Target, a SecDF P1 head subdomain domain-containing protein from Mycobacteriaceae: MVHRFSARGAAAWLGSAGLLAAALCGCQQAHKPAPPTSSTTAPPGTTAPPPPPPPVVKIAPLPVRPVTKSQPTTPAVKCPATDPNAPVKPTDALTTCDIGRTTVYTLGPETTQLGLLRVDPPKALTADYYELTLVLDPPSAAAWAAFTGAHLQDHVAFLRDNMVLEAPIIEQPATSGRIVLTTQTAQSAAQLAQLVGRPG

Starting antibody Fv: VH: EVQLLESGGGLVQPGGSLRLSCAASGFKFGNYPMSWVRQAPGKGLEWVSAIGEFSDETYYADSVKGRFTISRDNSKNTLYLQMNSLRDEDTAVYYCAKFSQHGFSPFFSDWGQGTLVTVSS VL: DIQMTQSPSSLSASVGDRVTITCQASQDISIFLNWYQQRPGKAPKLLIFEASKLQTGVPSRFSGSGSGTDFTFTISSLQPEDIATYYCQQSKELPFTFGQGTKLEIK

The predicted pose of the binder on its target:
């Protein structure tokens, strides 16, 4: 994940709220720290069969695009306006911001879309740092492992609604079948989970 | 394997200039932000400057702002530090450092061996 | 600027000892704290990032913990090659700042 070094990019956002003004999280709302989340421990001594599944609601696939450029937002470098009458297609390049509106990204066409089985509940690492785990479906987990193994040190972005959720550099093959997103408040973590978990 | 090799240090009088270079190999240099960190003799580490992967964003410690210019040439895999109006307190070993990041947590993942800059008193 | 204060400034310990170094930030830095080792005459080397995560290739005797303003670095069983100065560094905001260092000697 590439992060900008401006005083606003590094400082404000590491210590401020997620965005919630117009876009979903990662950004501006510095809020009371959530208490460290107590993990629920439930060590079952048994292997009961899983309950019957509820009706399946498919989670929308997660688009992946290559990052060709990024730069911090400033009063002179603003997030692009969206045009609902001319939506950007997967095959088009895309210039957009992250959810927090701290960085403008220039992105190539989608290289893949990742299928998700579920989005786990957000986990607090501290009052100001949350993880959200996305569980890939088996074909996507295999494809993602192969893609990341072939694209080491490449800069990619995960998107929803043509906003960047996170834009990591691939440091090693991703073989866990999971993608971890990060954010800084309980509110932004919950909103990111809703956004990523939307039905297709 | 990441390798960073600094050069261009030496002895210079106060008010003088030097240009440091850092030759990088073993990673996709153009995809990573880079930094200079210095260490005065017998002292601790002090961050000096950083540059984004696309060269259009640079950051400086207040102690060097206006005197030092960080730059990079991605076609040559080289980071630079132009140091002007040098002062006695600029005497240090200057390290080239590569950033990596996990979530919102940047860190200096790899360091060169440094080049000594001595500003004569 | 965020000031980082390490304790102790120096220490001596025997091979096999548990060594603990603390680092205190002048304001809340969440988990954005890194630890570096600098052996005599050598460049710094990253050991730990994000307060507690071990860098690849770093022996498991090294560990870190803490959040907010108070952080701890531990060597569980000191080895002769661990003679070095250890630095904490905050990455919450620019300018990035380092602790003053803790010089560790054997014996």
């Amino acid at each position: 994940m590439v992060h900008r070094f401006s005083a606003r990019g590094a400082a404000a956002w590491l210590g401020s709220a997620g965005l919630l003004a117009a876009a979903l999280c990662g950004c501006q709302q510095a809020h009371k720290p959530a208490p460290p989340t107590s993990s629920t421990t439930a060590p079952p001594g048994t292997t009961a069969p899983p309950p019957p599944p509820p009706p399946v609601v498919k989670i929308a696939p997660l688009p992946v695009r290559p990052v060709t450029k990024s730069q911090p937002t400033t009063p002179a470098v603003k997030c692009p306006a969206t045009d609902p009458n001319a939506p950007v297609k997967p095959t088009d390049a895309l210039t957009t911001c992250d959810i927090g509106r701290t960085t403008v990204y220039t992105l190539g066409p989608e290289t893949t879309q990742l299928g998700l089985l579920r989005v786990d509940p957000p986990k607090a690492l501290t009052a100001d740092y949350y993880e959200l785990t996305l569980v890939l479906d088996p074909p996507s987990a295999a494809a993602w492992a192969a893609f990341t193994g072939a694209h080491l040190q490449d800069h990619v972005a995960f998107l929803r609604d043509n906003m960047v959720l996170e834009a990591p550099i691939i440091e090693q093959p991703a073989t866990s079948g999971r993608i971890v997103l990060t954010t800084q408040t309980a509110q932004s973590a919950a909103q990111l989970a809703q956004l990523v978990g939307r039905p297709g | 394997e990441v390798q960073l090799l600094e050069s261009g240090g030496g002895l210079v009088q106060p008010g003088g200039s030097l240009r440091l270079s850092c030759a990088a190999s073993g990673f996709k240099f153009g995809n990573y932000p880079m930094s200079w960190v210095r260490q005065a003799p017998g002292k601790g580490l002090e961050w000096v400057s950083a540059i984004g992967e696309f060269s259009d964003e640079t950051y400086y410690a207040d102690s060097v702002k206006g005197r030092f210019t960080i730059s990079r040439d991605n076609s040559k895999n080289t980071l630079y530090l132009q140091m002007n109006s040098l002062r006695d307190e600029d005497t240090a070993v200057y390290y080239c450092a590569k950033f990596s990041q996990h979530g919102f947590s940047p860190f200096f993942s790899d360091w060169g061996q440094g080049t000594l800059v001595t500003v004569s008193s | 600027d965020i000031q980082m204060t390490q304790s102790p400034s120096s220490l001596s310990a025997s091979v096999g000892d548990r060594v603990t170094i603390t680092c205190q930030a002048s304001q809340d830095i969440s988990i954005f704290l890194n630890w570096y080792q600098q052996r005599p005459g050598k460049a710094p080397k990253l050991l730990i990032f994000e307060a507690s995560k071990l860098q690849t290739g770093v022996p498991s005797r090294f560990s870190g913990s803490g959040s907010g303003t108070d952080f701890t670095f531990t060597i569980s069983s000191l080895q002769p090659e661990d003679i070095a100065t250890y630095y904490c560094q905050q990455s919450k905001e620019l300018p990035f700042t380092f602790g003053q260092g803790t010089k560790l000697e054997i014996k």

H: and L: mark the antibody's heavy and light chains, each numbered sequentially, and unprefixed residues belong to the target. The heavy chain meets the T68–P72 strand, the loop around Q153, and E171. Both chains surround Y129, near D128 and T182, and both touch F5 in the N-terminal tail. All structures and binding changes here are computed, and none has been checked by experiment.

Each step alters the template, the best design so far. The first is H:E57Q/L:K92Y. H:E57 lies against P72 and forms a salt bridge with R4, while L:K92 has no stable partner. The pair is predicted to weaken binding and is dropped. In a shifted pose, the tyrosine meets R8 and makes backbone hydrogen bonds to the tail, but the glutamine keeps only P72. Losing the salt bridge may outweigh the gains.

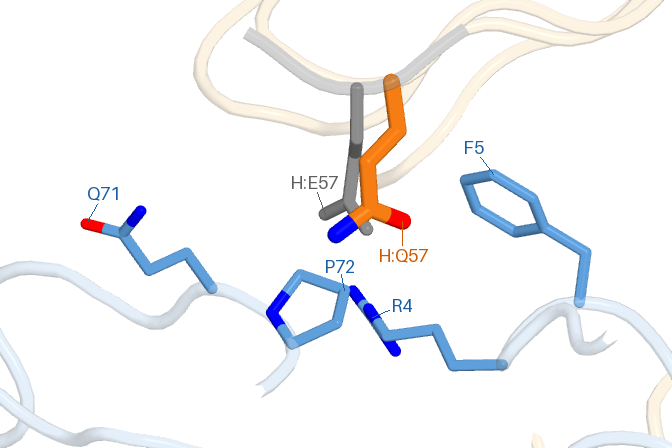
H:E57Q near R4, F5, Q71 and P72, with the old side chain in gray, the new one in orange and target residues in blue. Each close-up shows one of several predicted models, with close polar atoms joined by dashes; a bond that most other predictions lack is treated as absent in the text.

Next comes H:S100R/L:K92R, at a serine that grazes E171 and the same unpartnered lysine. Computed binding goes up, and this becomes the template. The pose adjusts, with H:R100 forming a salt bridge to E171 and L:R92 one to D128, plus backbone hydrogen bonds at S6 and A7. Long, positive side chains plausibly suit these acidic spots, though neither change can take the credit alone.

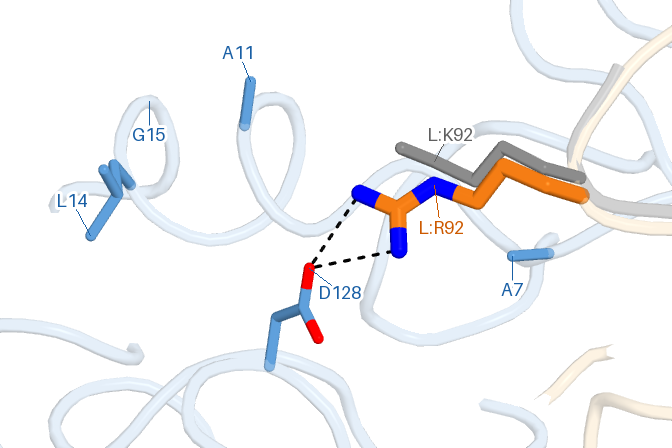
L:K92R with A7, A11, L14, G15 and D128.

H:F54Q replaces a ring that rests along T68, K69 and S70. Predicted binding falls, so the phenylalanine stays. Glutamine only brushes S70, suggesting that this strand favors a broad, flat partner even though its own residues are polar.

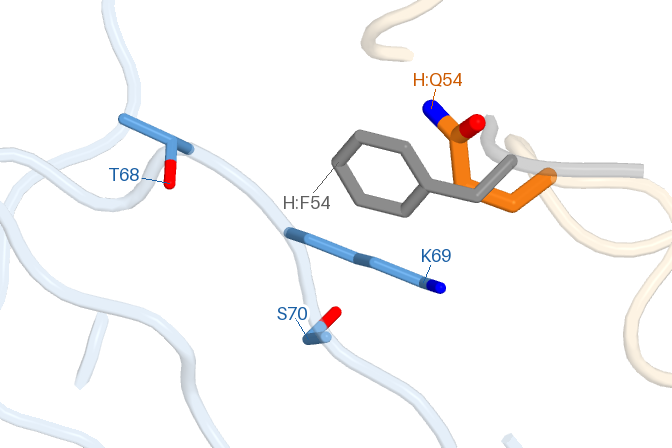
H:F54Q beside T68, K69 and S70.

H:N31Q lengthens a side chain that hydrogen-bonds to the backbone of Q153. It is predicted to weaken binding sharply and is discarded. No reliable bound structure emerges, so the cause is uncertain. A backbone partner has little freedom to move, and one extra carbon may misplace the amide.

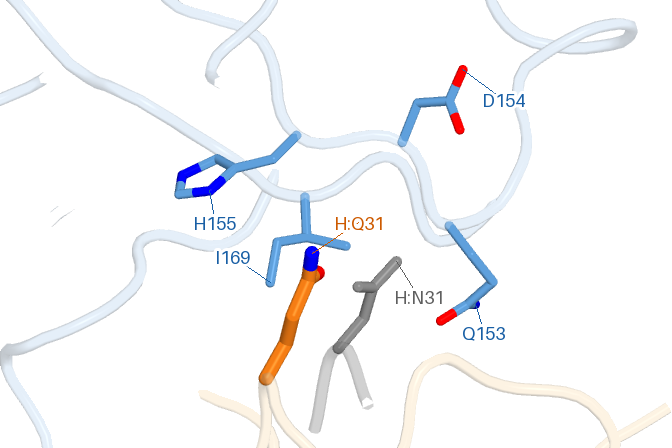
H:N31Q with Q153, D154, H155 and I169.

In H:E57Q/H:F104H/L:R92Y, the glutamate starts out touching R4, F5 and P72, the phenylalanine sits among A7, Y129 and T182–Q184, and the arginine pairs with D128. Computed binding goes down, and the template stands. The histidine hydrogen-bonds to Y129 and T182 but lets go of A7, T183 and Q184. The glutamine keeps a hydrogen bond to R4, and the tyrosine again meets R8. Lost salt bridges and reduced packing could both contribute.

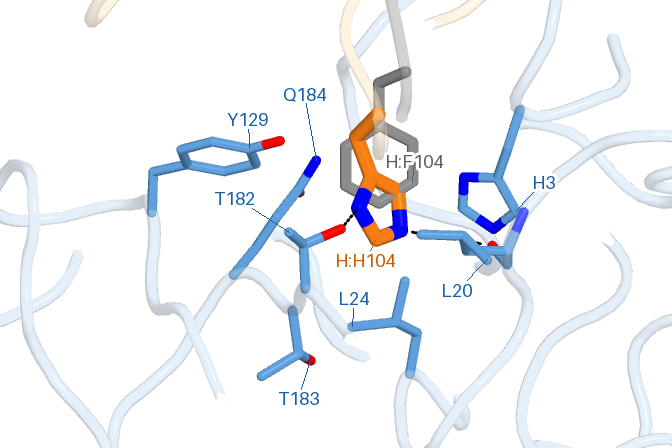
H:F104H with Y129, T182, T183, Q184 and other nearby target residues.

H:K28F/H:F54Y alters the ring on the T68–S70 strand and a lysine that hydrogen-bonds to L152 and Q153 and pairs with D154. The prediction is much weaker binding, and neither change is kept. The complex cannot be modelled with confidence. Phenylalanine cannot supply the lysine's charge or side-chain hydrogen bond, a likely cost, but the added hydroxyl at H:54 may also matter.

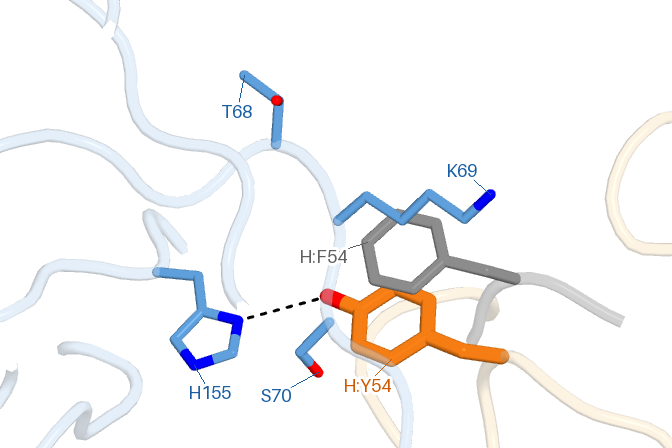
H:F54Y beside T68, K69, S70 and H155.

The next step is H:Y59D/H:G103F/L:S30G. The tyrosine lies against H3 and F5 in the tail, the glycine skims Y129, E166 and T182, and the serine hydrogen-bonds to T126 and D128. Computed binding drops steeply, so the set is rejected. The new phenylalanine reaches E166, V180 and T182, but the serine's hydrogen bonds vanish and aspartate now sits against F5. A charge beside that ring, or the loss of glycine's flexibility at H:103, might cancel the added packing.

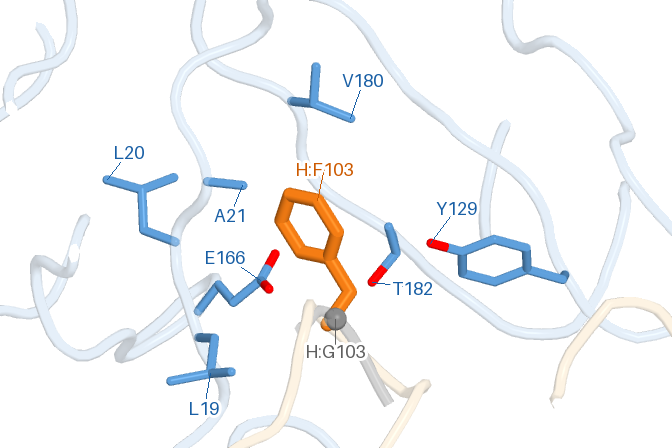
H:G103F with E166, V180, T182 and other nearby target residues.

H:I51M/H:Y59F/L:F32L involves an isoleucine at the edge of F5, the tyrosine on H3 and F5, and a ring touching A7 and Y129. Predicted binding is about the same, and the template is unchanged. The pose moves and the methionine finds no lasting partner, while H:F59 keeps F5 and L:L32 keeps Y129. Preserving those hydrophobic contacts may be enough.

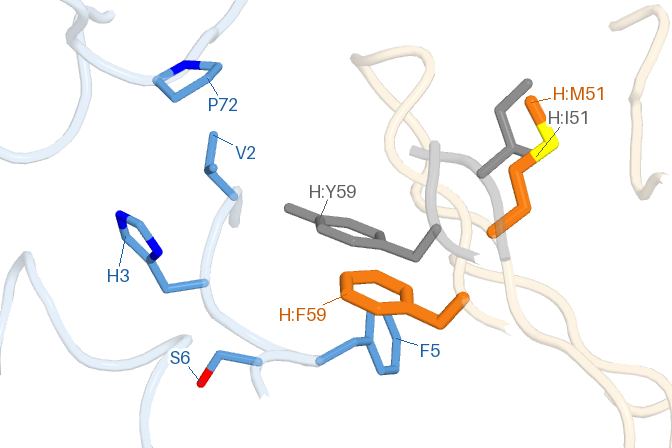
H:Y59F and H:I51M near V2, H3, F5, S6 and P72.

H:F104L swaps the ring among A7, Y129 and T182–Q184 for a smaller, branched side chain. It is predicted to strengthen binding and is carried forward. Leucine gives up A7 but keeps the other neighbors, and its backbone hydrogen-bonds to Y129, as L:E50 now does again. It may let the loop settle better while still covering T183 and Q184, which histidine in the earlier combination did not.

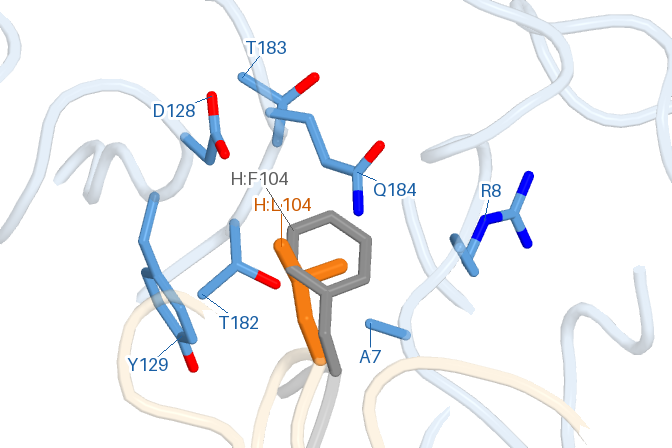
H:F104L among A7, R8, D128, Y129, T182, T183 and Q184.

H:P33D/H:R100S removes a proline lying on F5 and the arginine paired with E171. Computed binding holds about level, and the changes are not adopted. The pose shifts, the salt bridge and several contacts with F5 disappear, and the aspartate hydrogen-bonds to the backbone of V2. Either the new contacts compensate, or H:R100 matters less than its salt bridge suggests.

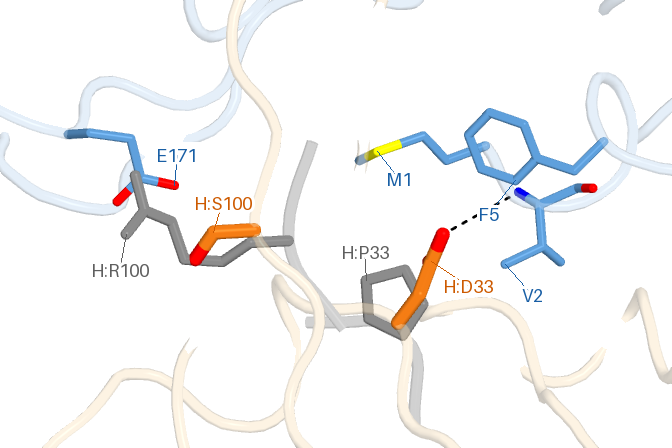
H:P33D and H:R100S with M1, V2, F5 and E171.

L:F32D puts an acid in place of the ring touching A7 and Y129. Predicted binding plunges, so the template stays. Aspartate makes no lasting contact, and in the altered pose the heavy chain loses contacts with F5. Since leucine was tolerated here in combination, the need is probably for a hydrophobic side chain. An acid may also be repelled by nearby D128.

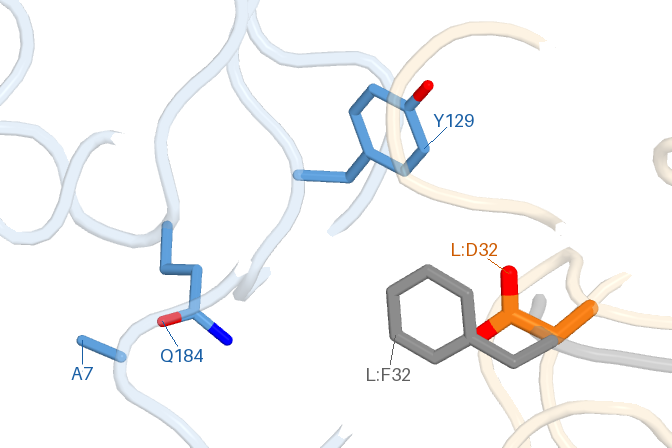
L:F32D near A7, Y129 and Q184.

H:E57D/H:H102R/H:S105A shortens the glutamate that meets R4, F5 and P72, and replaces a histidine and a serine that both skim Y129. The set is predicted to weaken binding greatly and is left behind. Aspartate retains the salt bridge and P72, but neither new CDR-H3 residue holds a contact, and H:L104 and L:E50 lose their hydrogen bonds to Y129. Disturbance around that tyrosine is a plausible cause.

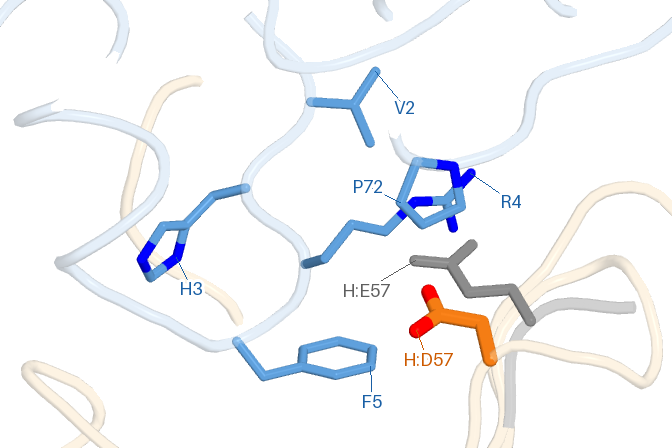
H:E57D with V2, H3, R4, F5 and P72.

H:K28L/H:E57R/H:H102F changes the lysine on the L152–D154 loop, the glutamate paired with R4, and the histidine near Y129. Computed binding goes far down, and nothing is retained. With no trustworthy structure to inspect, chemistry offers only suspects: leucine cannot pair with D154, and arginine could repel R4.

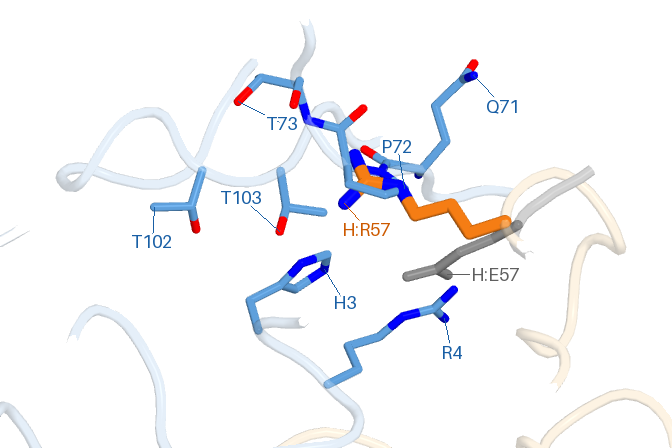
H:E57R laid onto the template's pose, with R4, Q71, P72 and other nearby target residues.

L:S30I replaces a serine that hydrogen-bonds to T126. Predicted binding hardly moves, and the serine stays. Isoleucine rests against D128 and L:I31 gains contact with T126, while L:R92 loses its salt bridge. Added packing seems to roughly balance the polar losses.

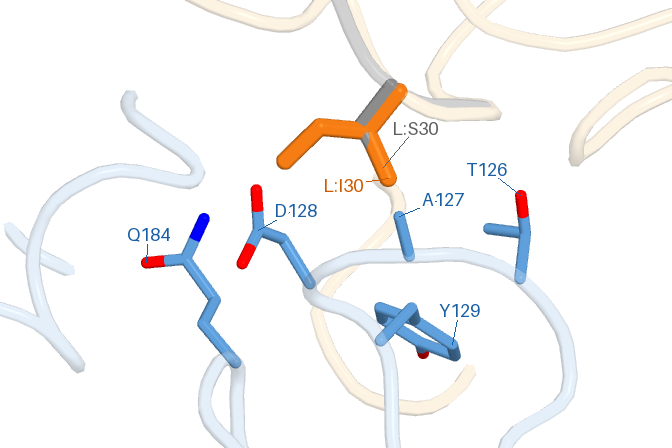
L:S30I with T126, A127, D128, Y129 and Q184.

In H:S55T/H:S105A/L:I31L, the first serine has no stable partner, the second skims Y129, and the isoleucine lies against Y129. Computed binding rises, making this the template. Threonine reaches Q71, leucine spans L125, T126 and Y129, and alanine remains at the margin. H:N31 and H:E53 also gain contact with H155. Broader packing on the strands is a likely explanation, though the changes are not separated.

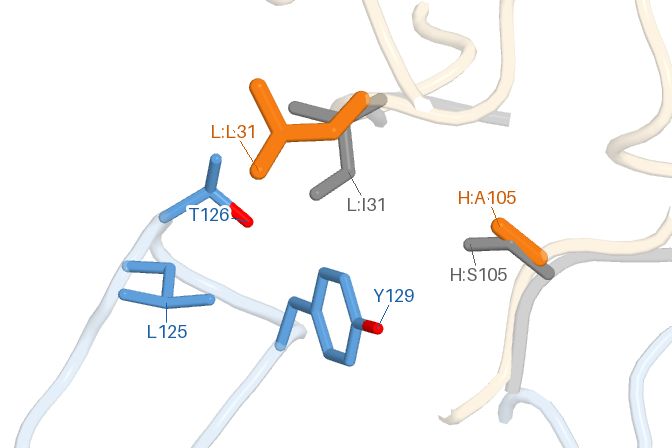
L:I31L and H:S105A with L125, T126 and Y129.

That design is the best overall and is predicted to bind much more strongly than the start, with a confidently modelled interface. It carries H:S55T/H:S100R/H:F104L/H:S105A and L:I31L/L:K92R.

Final sequence: VH: EVQLLESGGGLVQPGGSLRLSCAASGFKFGNYPMSWVRQAPGKGLEWVSAIGEFTDETYYADSVKGRFTISRDNSKNTLYLQMNSLRDEDTAVYYCAKFRQHGLAPFFSDWGQGTLVTVSS VL: DIQMTQSPSSLSASVGDRVTITCQASQDISLFLNWYQQRPGKAPKLLIFEASKLQTGVPSRFSGSGSGTDFTFTISSLQPEDIATYYCQQSRELPFTFGQGTKLEIK

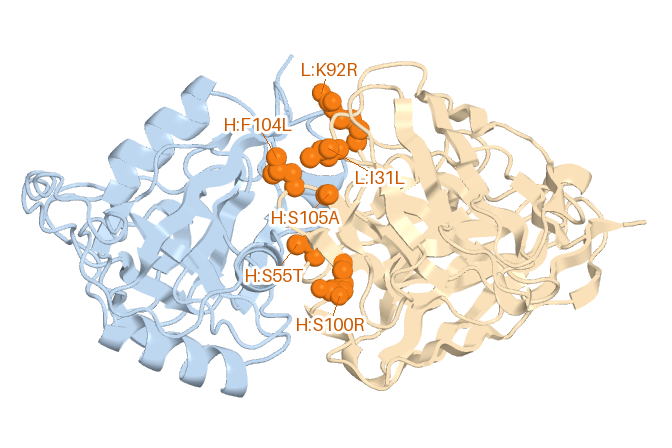
The whole final complex, with the target in pale blue, the binder in pale orange and side chains that differ from the start as orange spheres.

The predictions favor hydrophobic packing around Y129, with leucine at H:104 and L:31 and a nonpolar side chain at L:32. The T68–S70 strand prefers phenylalanine to glutamine at H:54, with threonine alongside at H:55 to reach Q71. The loop around Q153 appears to need precise polar partners: asparagine at H:31 and probably lysine at H:28. Arginines at H:100 and L:92 complement E171 and D128, although each salt bridge can be lost at no net predicted cost when other contacts change. Contacts with F5 seem less dependable, as they are absent from the final model.

The clearest things to avoid are an acid at L:32 and glutamine at H:31 or H:54. Replacing H:K28, H:E57 or H:H102 also calls for caution, since every such variant lowers computed binding, though always in company with other changes.